The target was a bacterial DUF2442 domain-containing protein: MILDEQIISVEKVNHIGDFKLELEFNDKTCQVVDFYPFLSSSLNPLIRKYLSPEEFSKFEIDEGDLEWNDYDLCFPIADLYENKIVH

The starting design was a 70-residue helical minibinder: GSSSYADYEILLYLFREAKKLLKKYGVDSEKAERILRDIVQAVRNRDVEGAKEAADELRDFLREEAGISR

This is the structural model for those sequences.
Amino acid sequence: MILDEQIISVEKVNHIGDFKLELEFNDKTCQVVDFYPFLSSSLNPLIRKYLSPEEFSKFEIDEGDLEWNDYDLCFPIADLYENKIVH
Amino acid sequence: GSSSYADYEILLYLFREAKKLLKKYGVDSEKAERILRDIVQAVRNRDVEGAKEAADELRDFLREEAGISR
Repeated sequence: MILDEQIISVEKVNHIGDFKLELEFNDKTCQVVDFYPFLSSSLNPLIRKYLSPEEFSKFEIDEGDLEWNDYDLCFPIADLYENKIVH
Repeated sequence: GSSSYADYEILLYLFREAKKLLKKYGVDSEKAERILRDIVQAVRNRDVEGAKEAADELRDFLREEAGISR
């Protein structure tokens, strides 16, 4: 994703508890993103499965993207970077 | 409230299906990247119809490029 003529990617992820991930981007910006409001408000079982702590903990970084289970769950980097996951 | 989440969930579905398809078929072309950027921009603008149009374009492109429509 390009932001201000810079490609932005997720570089590090730290699971800080509950459904919160601390993300560090390649420009050293950090965000703490809370996924619980999105996950808990969904009526879709394929989304709600990530309310299991075990399933949620399986996040990975792939080519700068934050993703779960081979992209079964992922978010545009811009939404993560700006902390705009809809709740 | 809940309708706002429903729209975002649709947008995310289209986004992740596009990412999965491009990864599955190993497509790395300028056209595929443009279409993905169109989906990302639609998500940023919360534009469900724009995302649907771009997703349809991607499926058509993959049908032609990768021979998926056998």

The site combined a hydrophobic patch (target F38, F75, P76, I85 and V86) with a loop carrying Y71 and C74 and acidic residues including D62, D65, D72, D79 and E82. The binder met it mainly through helix 1, with R44 contributing from helix 2. All structures and effects on binding described here were computed rather than measured. Each round made swaps in the parent, the best binder up to that point.

In round 1, Y5→F, E9→K and L12→Y were predicted to impair binding severely. In the parent's helix 1, Y5 lay against target S41 and V86, E9 hydrogen-bonded to target S42, and L12 sat among target F38, F75 and P76. The variant could not be placed reliably. Tyrosine may have been too bulky for the leucine's place, although no swap was tested separately.

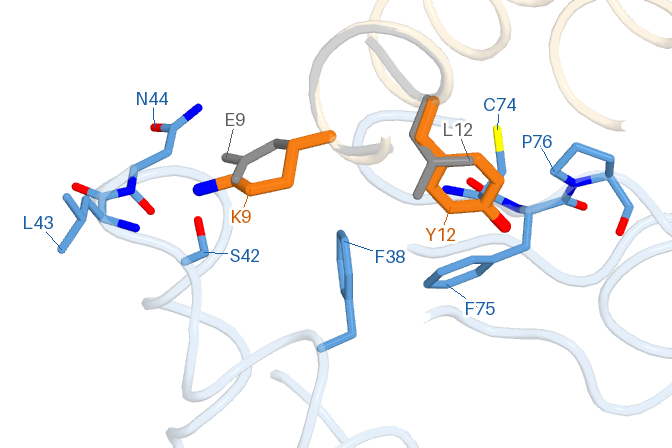
L12→Y and E9→K laid onto the parent's pose near target F38, S42 and F75, with old side chains gray, new ones orange and target residues blue. Each close-up shows one of several predicted models, with close polar atoms joined by dashes; the discussion ignores those that don't recur across predictions.

Round 2 combined E9→K, R16→N and R46→Y, and predicted binding was reduced. Binder R16 had hydrogen-bonded to the backbone of target D72 and rested on L73 and C74, whereas the binder's loop residue R46 only grazed the target. No dependable pose emerged, perhaps because asparagine lacked arginine's reach or lysine could not replace binder E9.

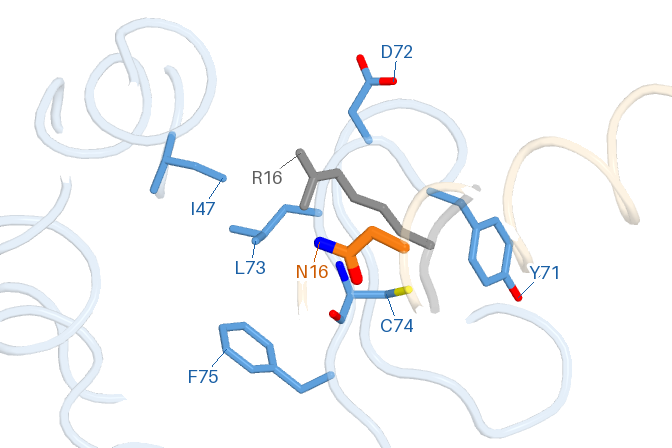
R16→N beside target D72, L73 and C74.

With V40→R alone, the design of round 3 was less likely to bind, by the model. This helix 2 valine had no stable contact with the target, so no lost interaction explained why the pose became uncertain.

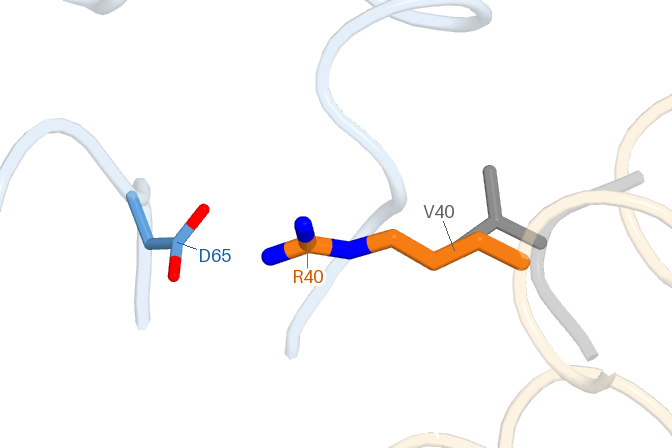
V40→R with target D65.

D28→K, in round 4, was predicted to improve binding and was carried forward. Neither side chain at this binder loop position touched the target consistently. Exchanging a negative charge for a positive one may have suited the acidic site from a distance.

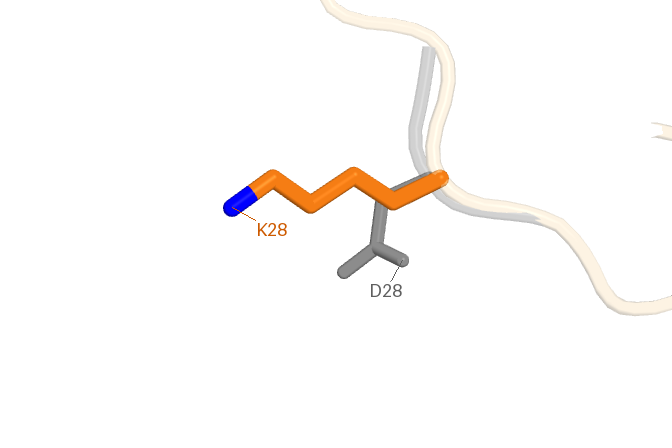
D28→K, with no target residue near enough to draw.

Round 5 introduced Y8→W, K23→Y and V40→R, which greatly reduced predicted binding. Binder Y8 had nestled against target F38, D79 and I85, hydrogen-bonding to D79, while binder K23 formed a salt bridge with target D62. The variant had no credible pose. Removing the hydroxyl and the charge plausibly mattered, but V40→R had already been unfavorable alone.

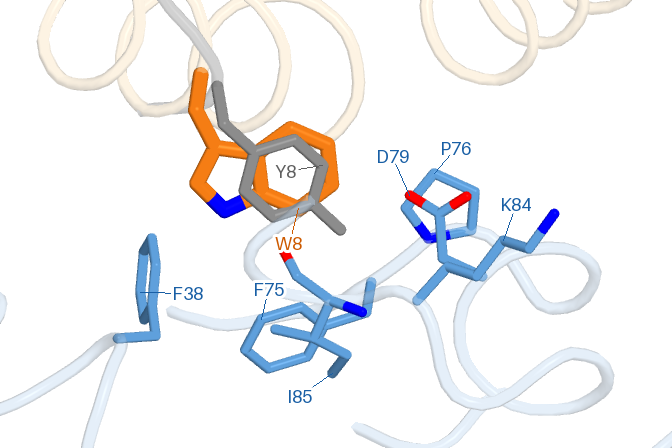
Y8→W laid onto the parent's pose near target F38, D79 and I85.

After R46→A in round 6, predicted binding was essentially unchanged, and the parent was kept. In that parent, R46 made a salt bridge with target D79 and hydrogen bonds to the backbone of K84 and H87. Alanine lost these, but the pose shifted, bringing binder E33 against target I2 and I7 and binder V40 against target P76, possibly in compensation.

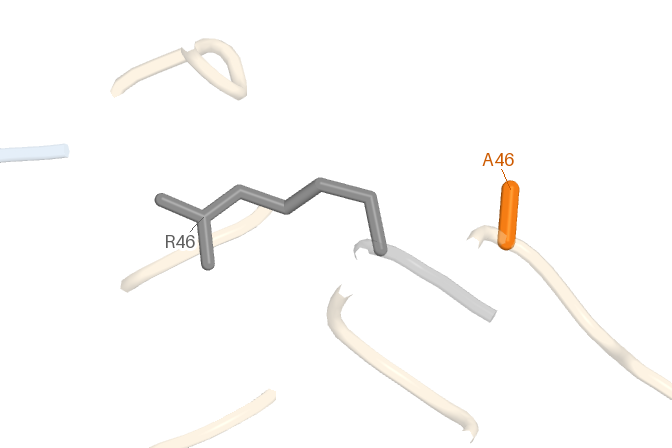
R46→A, with the parent laid onto the new pose and no target residue in range.

In round 7, R44→L was predicted to impair binding. The arginine's salt bridge to target E82 disappeared, and leucine found no lasting partner. Binder Y5 and Y8 gained contacts with target F38 and F75, respectively, which apparently did not make up for the charge pair.

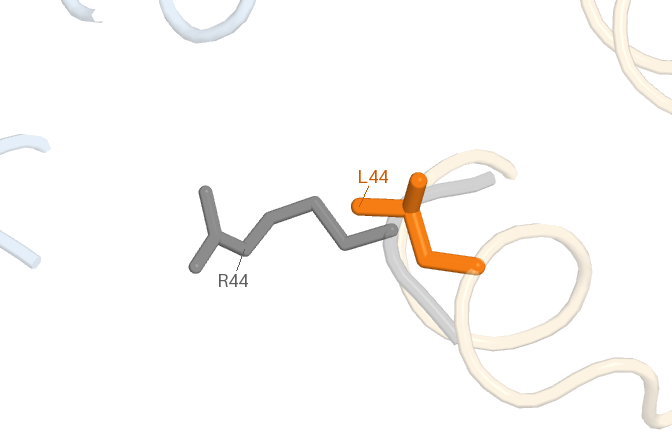
R44→L, with the parent overlaid on the new pose and no target residue nearby.

F15→N left the design of round 8 less likely to bind, by the model. The phenylalanine had covered target C74, F75 and P76, which the small, polar asparagine only brushed. As the pose shifted, binder R16 gained a salt bridge to target D72, but binder K20 and R44 lost theirs to target D72 and E82. The ring probably both buried nonpolar surface and held the helix in position.

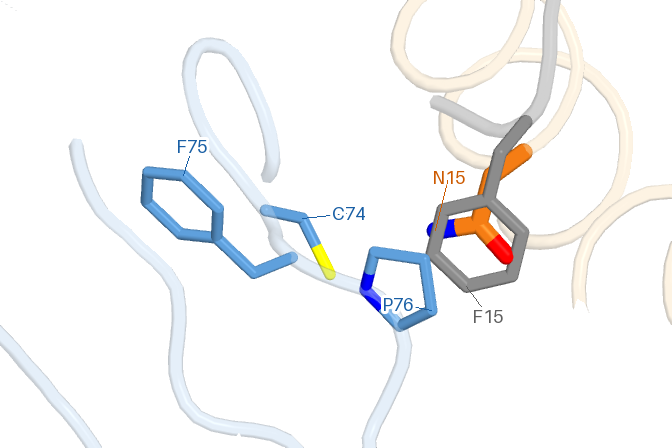
F15→N against target C74, F75 and P76.

Round 9 tested Y5→N, and predicted binding stayed much the same, so the swap was not retained. Packing against target S41 and V86 gave way to glancing contact with these residues and H87, while binder V43 met target P76. A ring at binder position 5 therefore seemed dispensable.

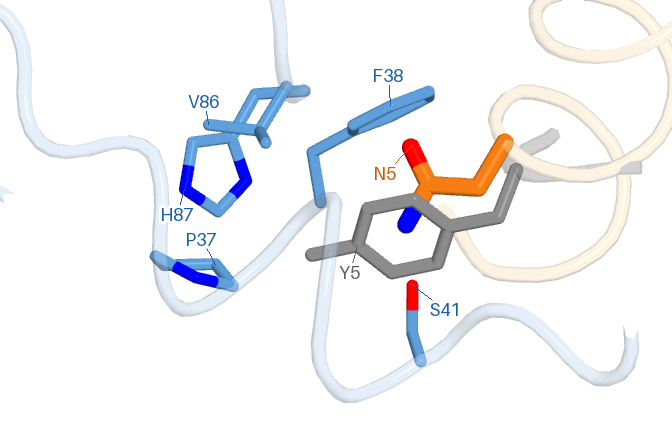
Y5→N near target S41, V86 and H87.

K23→R, in round 10, made no appreciable difference to predicted binding, and the parent stood. Arginine preserved both the salt bridge to target D62 and the contact with Y71, suggesting that either long, basic side chain could serve.

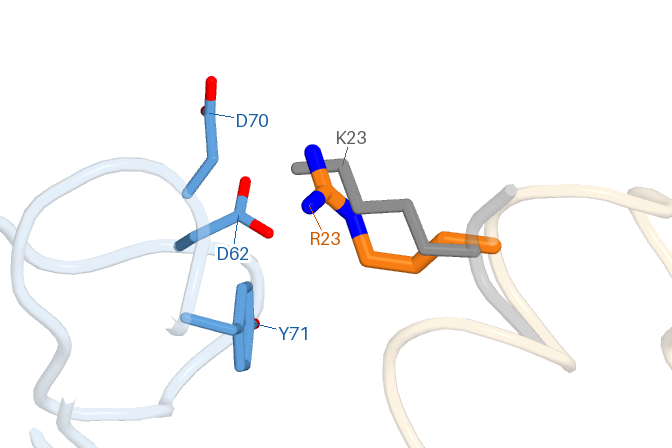
K23→R with target D62, D70 and Y71.

Round 11 brought together Y5→A, F15→Y and K19→M; predicted binding was improved, and the variant became the parent. Binder A5 touched target H87 instead of S41 and V86, and binder Y15 kept the ring's contacts with target C74, F75 and P76. Binder M19 gave up the salt bridge to target D65 but lay against C74 as well as Y71, a surface that may suit a flexible, nonpolar chain. Binder K28 also gained a salt bridge to target E63. The benefit could not be assigned to any one swap.

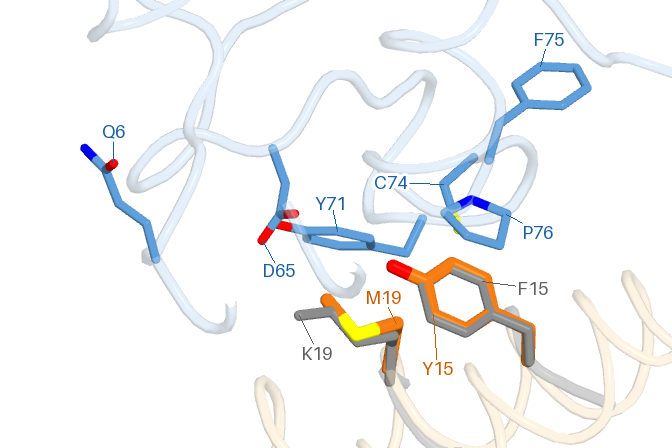
F15→Y and K19→M near target D65, Y71, C74, F75 and P76.

The helix 3 swaps of round 12, A55→L, D60→R and A66→L, were predicted to impair binding. None of these positions engaged the target before or after. Elsewhere, binder R16 and V40 actually gained contacts, so the interface offered no explanation.

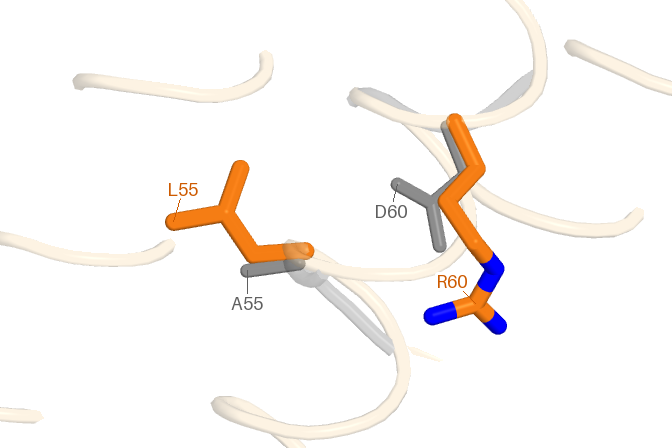
A55→L and D60→R, with no target residue close enough to show.

In round 13, M19→Y, K20→Y and K23→M made the design far less likely to bind, by the model. All three parent residues had leaned on target Y71, with binder K20 also paired with target D72, and binder K23 with target D62 and E63. No reliable pose remained, plausibly because the swaps stripped positive charge from a stretch facing these acids.

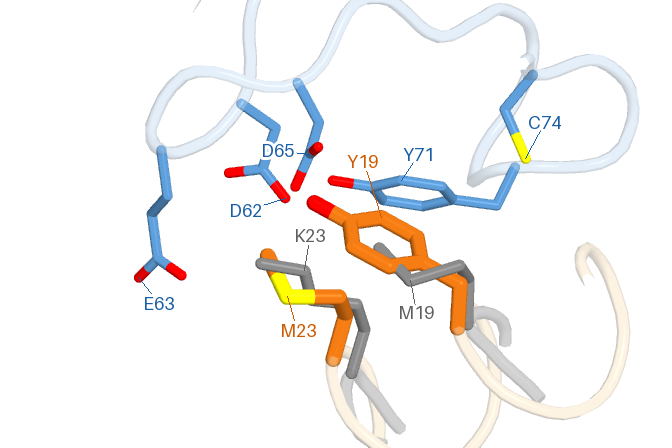
K23→M and M19→Y laid onto the parent's pose near target D62, E63, Y71 and C74.

With Y8→M, K23→W and R46→H in round 14, predicted binding was sharply reduced. The complex could not be modelled convincingly. Methionine lacked the hydroxyl that binder Y8 offered target D79, and tryptophan lacked the charge that binder K23 offered target D62 and E63. These were likelier causes than the swap of binder R46, whose contacts were marginal in this parent.

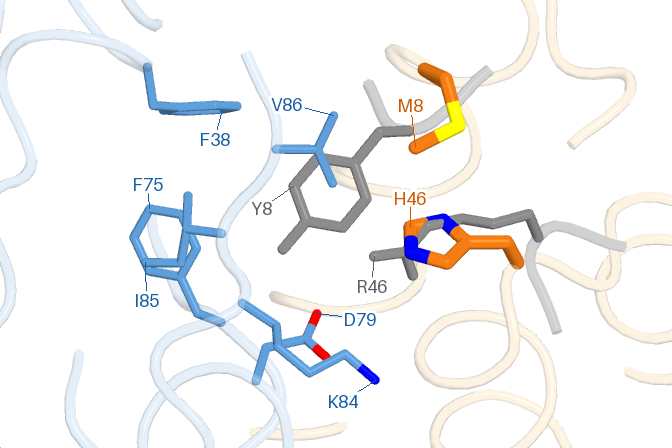
Y8→M and R46→H laid onto the parent's pose near target F38, D79 and K84.

Round 15 introduced Y13→M, E17→D and E64→D, which made the design more likely to bind, by the model, and all were kept. Binder M13 reached target I47, where tyrosine had made no sustained contact, while binder D17 and D64 remained outside the interface. Binder E9 also met target I47, and binder R16 moved from target L73 to Y71 and D72, although binder L12 and K20 lost their packing against target P76 and D72. The added cover over target I47 was a plausible source of the gain, but was never isolated.

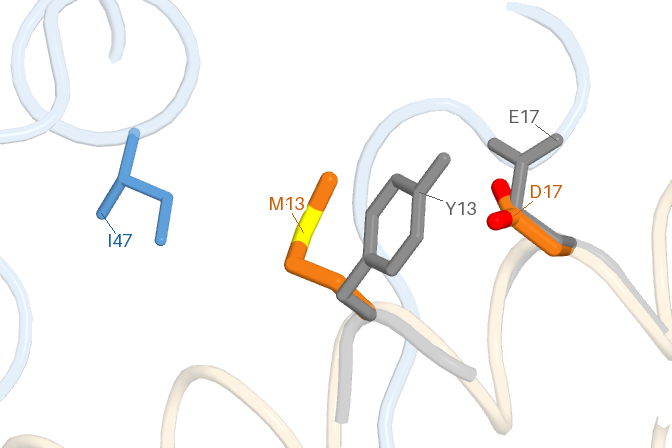
Y13→M and E17→D with target I47.

The single swap of round 16, Y8→I, was predicted to impair binding greatly. Tyrosine had spanned target F38, D79, I85 and V86 and hydrogen-bonded to D79. Isoleucine touched only target H87, which binder A5 no longer reached. Hydrophobicity alone thus appeared insufficient, and tyrosine's shape and hydroxyl probably mattered, consistent with the earlier tryptophan and methionine variants.

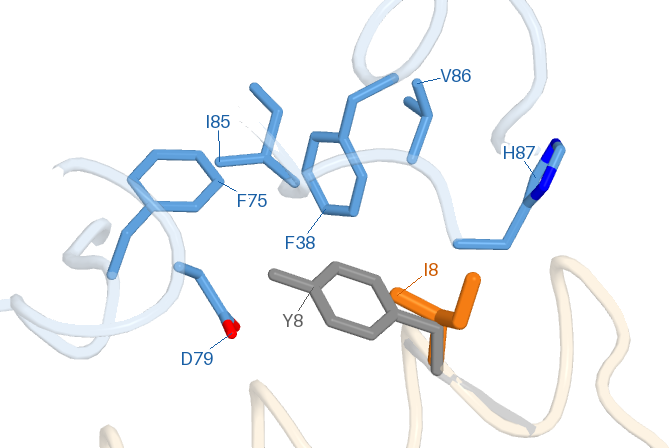
Y8→I among target F38, D79, I85, V86 and H87.

In round 17, R46→M improved predicted binding and was adopted. The arginine had only skimmed target K84 and V86, and methionine made no persistent contact, so the contacts did not account for the gain. Relief of repulsion from target K84 could be only a partial explanation, since alanine had removed the same charge from an earlier parent without benefit.

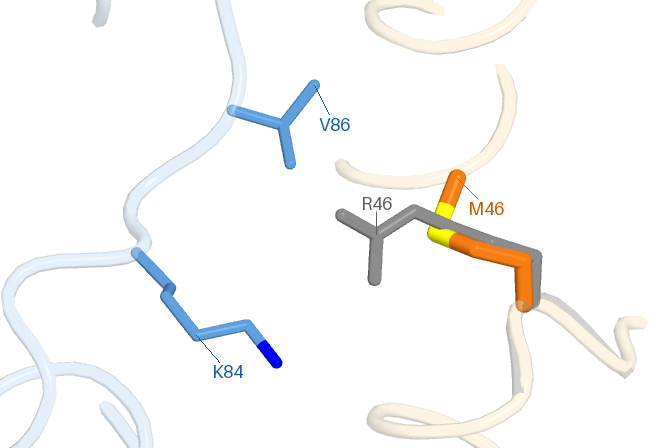
R46→M near target K84 and V86.

This was the best design overall, with predicted binding greatly improved over the start and a confidently modelled interface. It carried Y5→A, Y13→M, F15→Y, E17→D, K19→M, D28→K, R46→M and E64→D.

Its sequence was: GSSSAADYEILLMLYRDAMKLLKKYGVKSEKAERILRDIVQAVRNMDVEGAKEAADELRDFLRDEAGISR

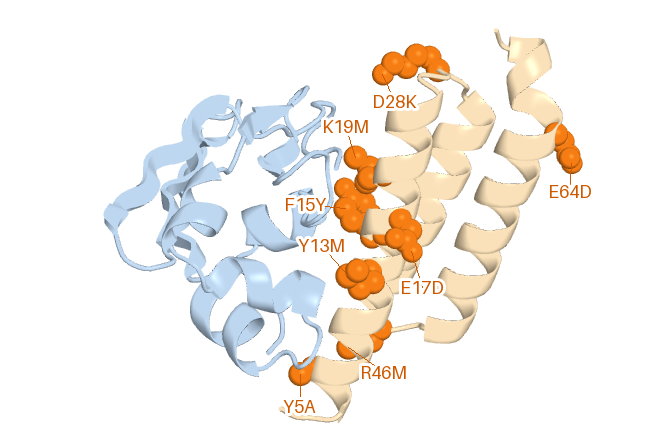
The final complex, with the target pale blue, the binder pale orange and side chains that differ from the start as orange spheres.

Taken together, the predictions favored a helix that laid nonpolar side chains across the site. They favored tyrosine at binder position 8, bridging the target's hydrophobic patch and D79, and an aromatic ring at 15, over target C74, F75 and P76. Leucine at 12 and methionines at 13 and 19 completed this face, though the evidence for them came from combined swaps.

Around that face, the predictions favored basic binder residues: R16 and K20 at target D72, lysine or arginine at 23 toward target D62, K28 near target E63, and R44 opposite target E82. Binder positions 5 and 46 tolerated smaller, uncharged side chains. The changes to avoid, by the model, were replacing binder Y8, putting a small polar residue at 15, placing arginine at 40, and removing the positive charges facing target D62, E63, D72 and E82.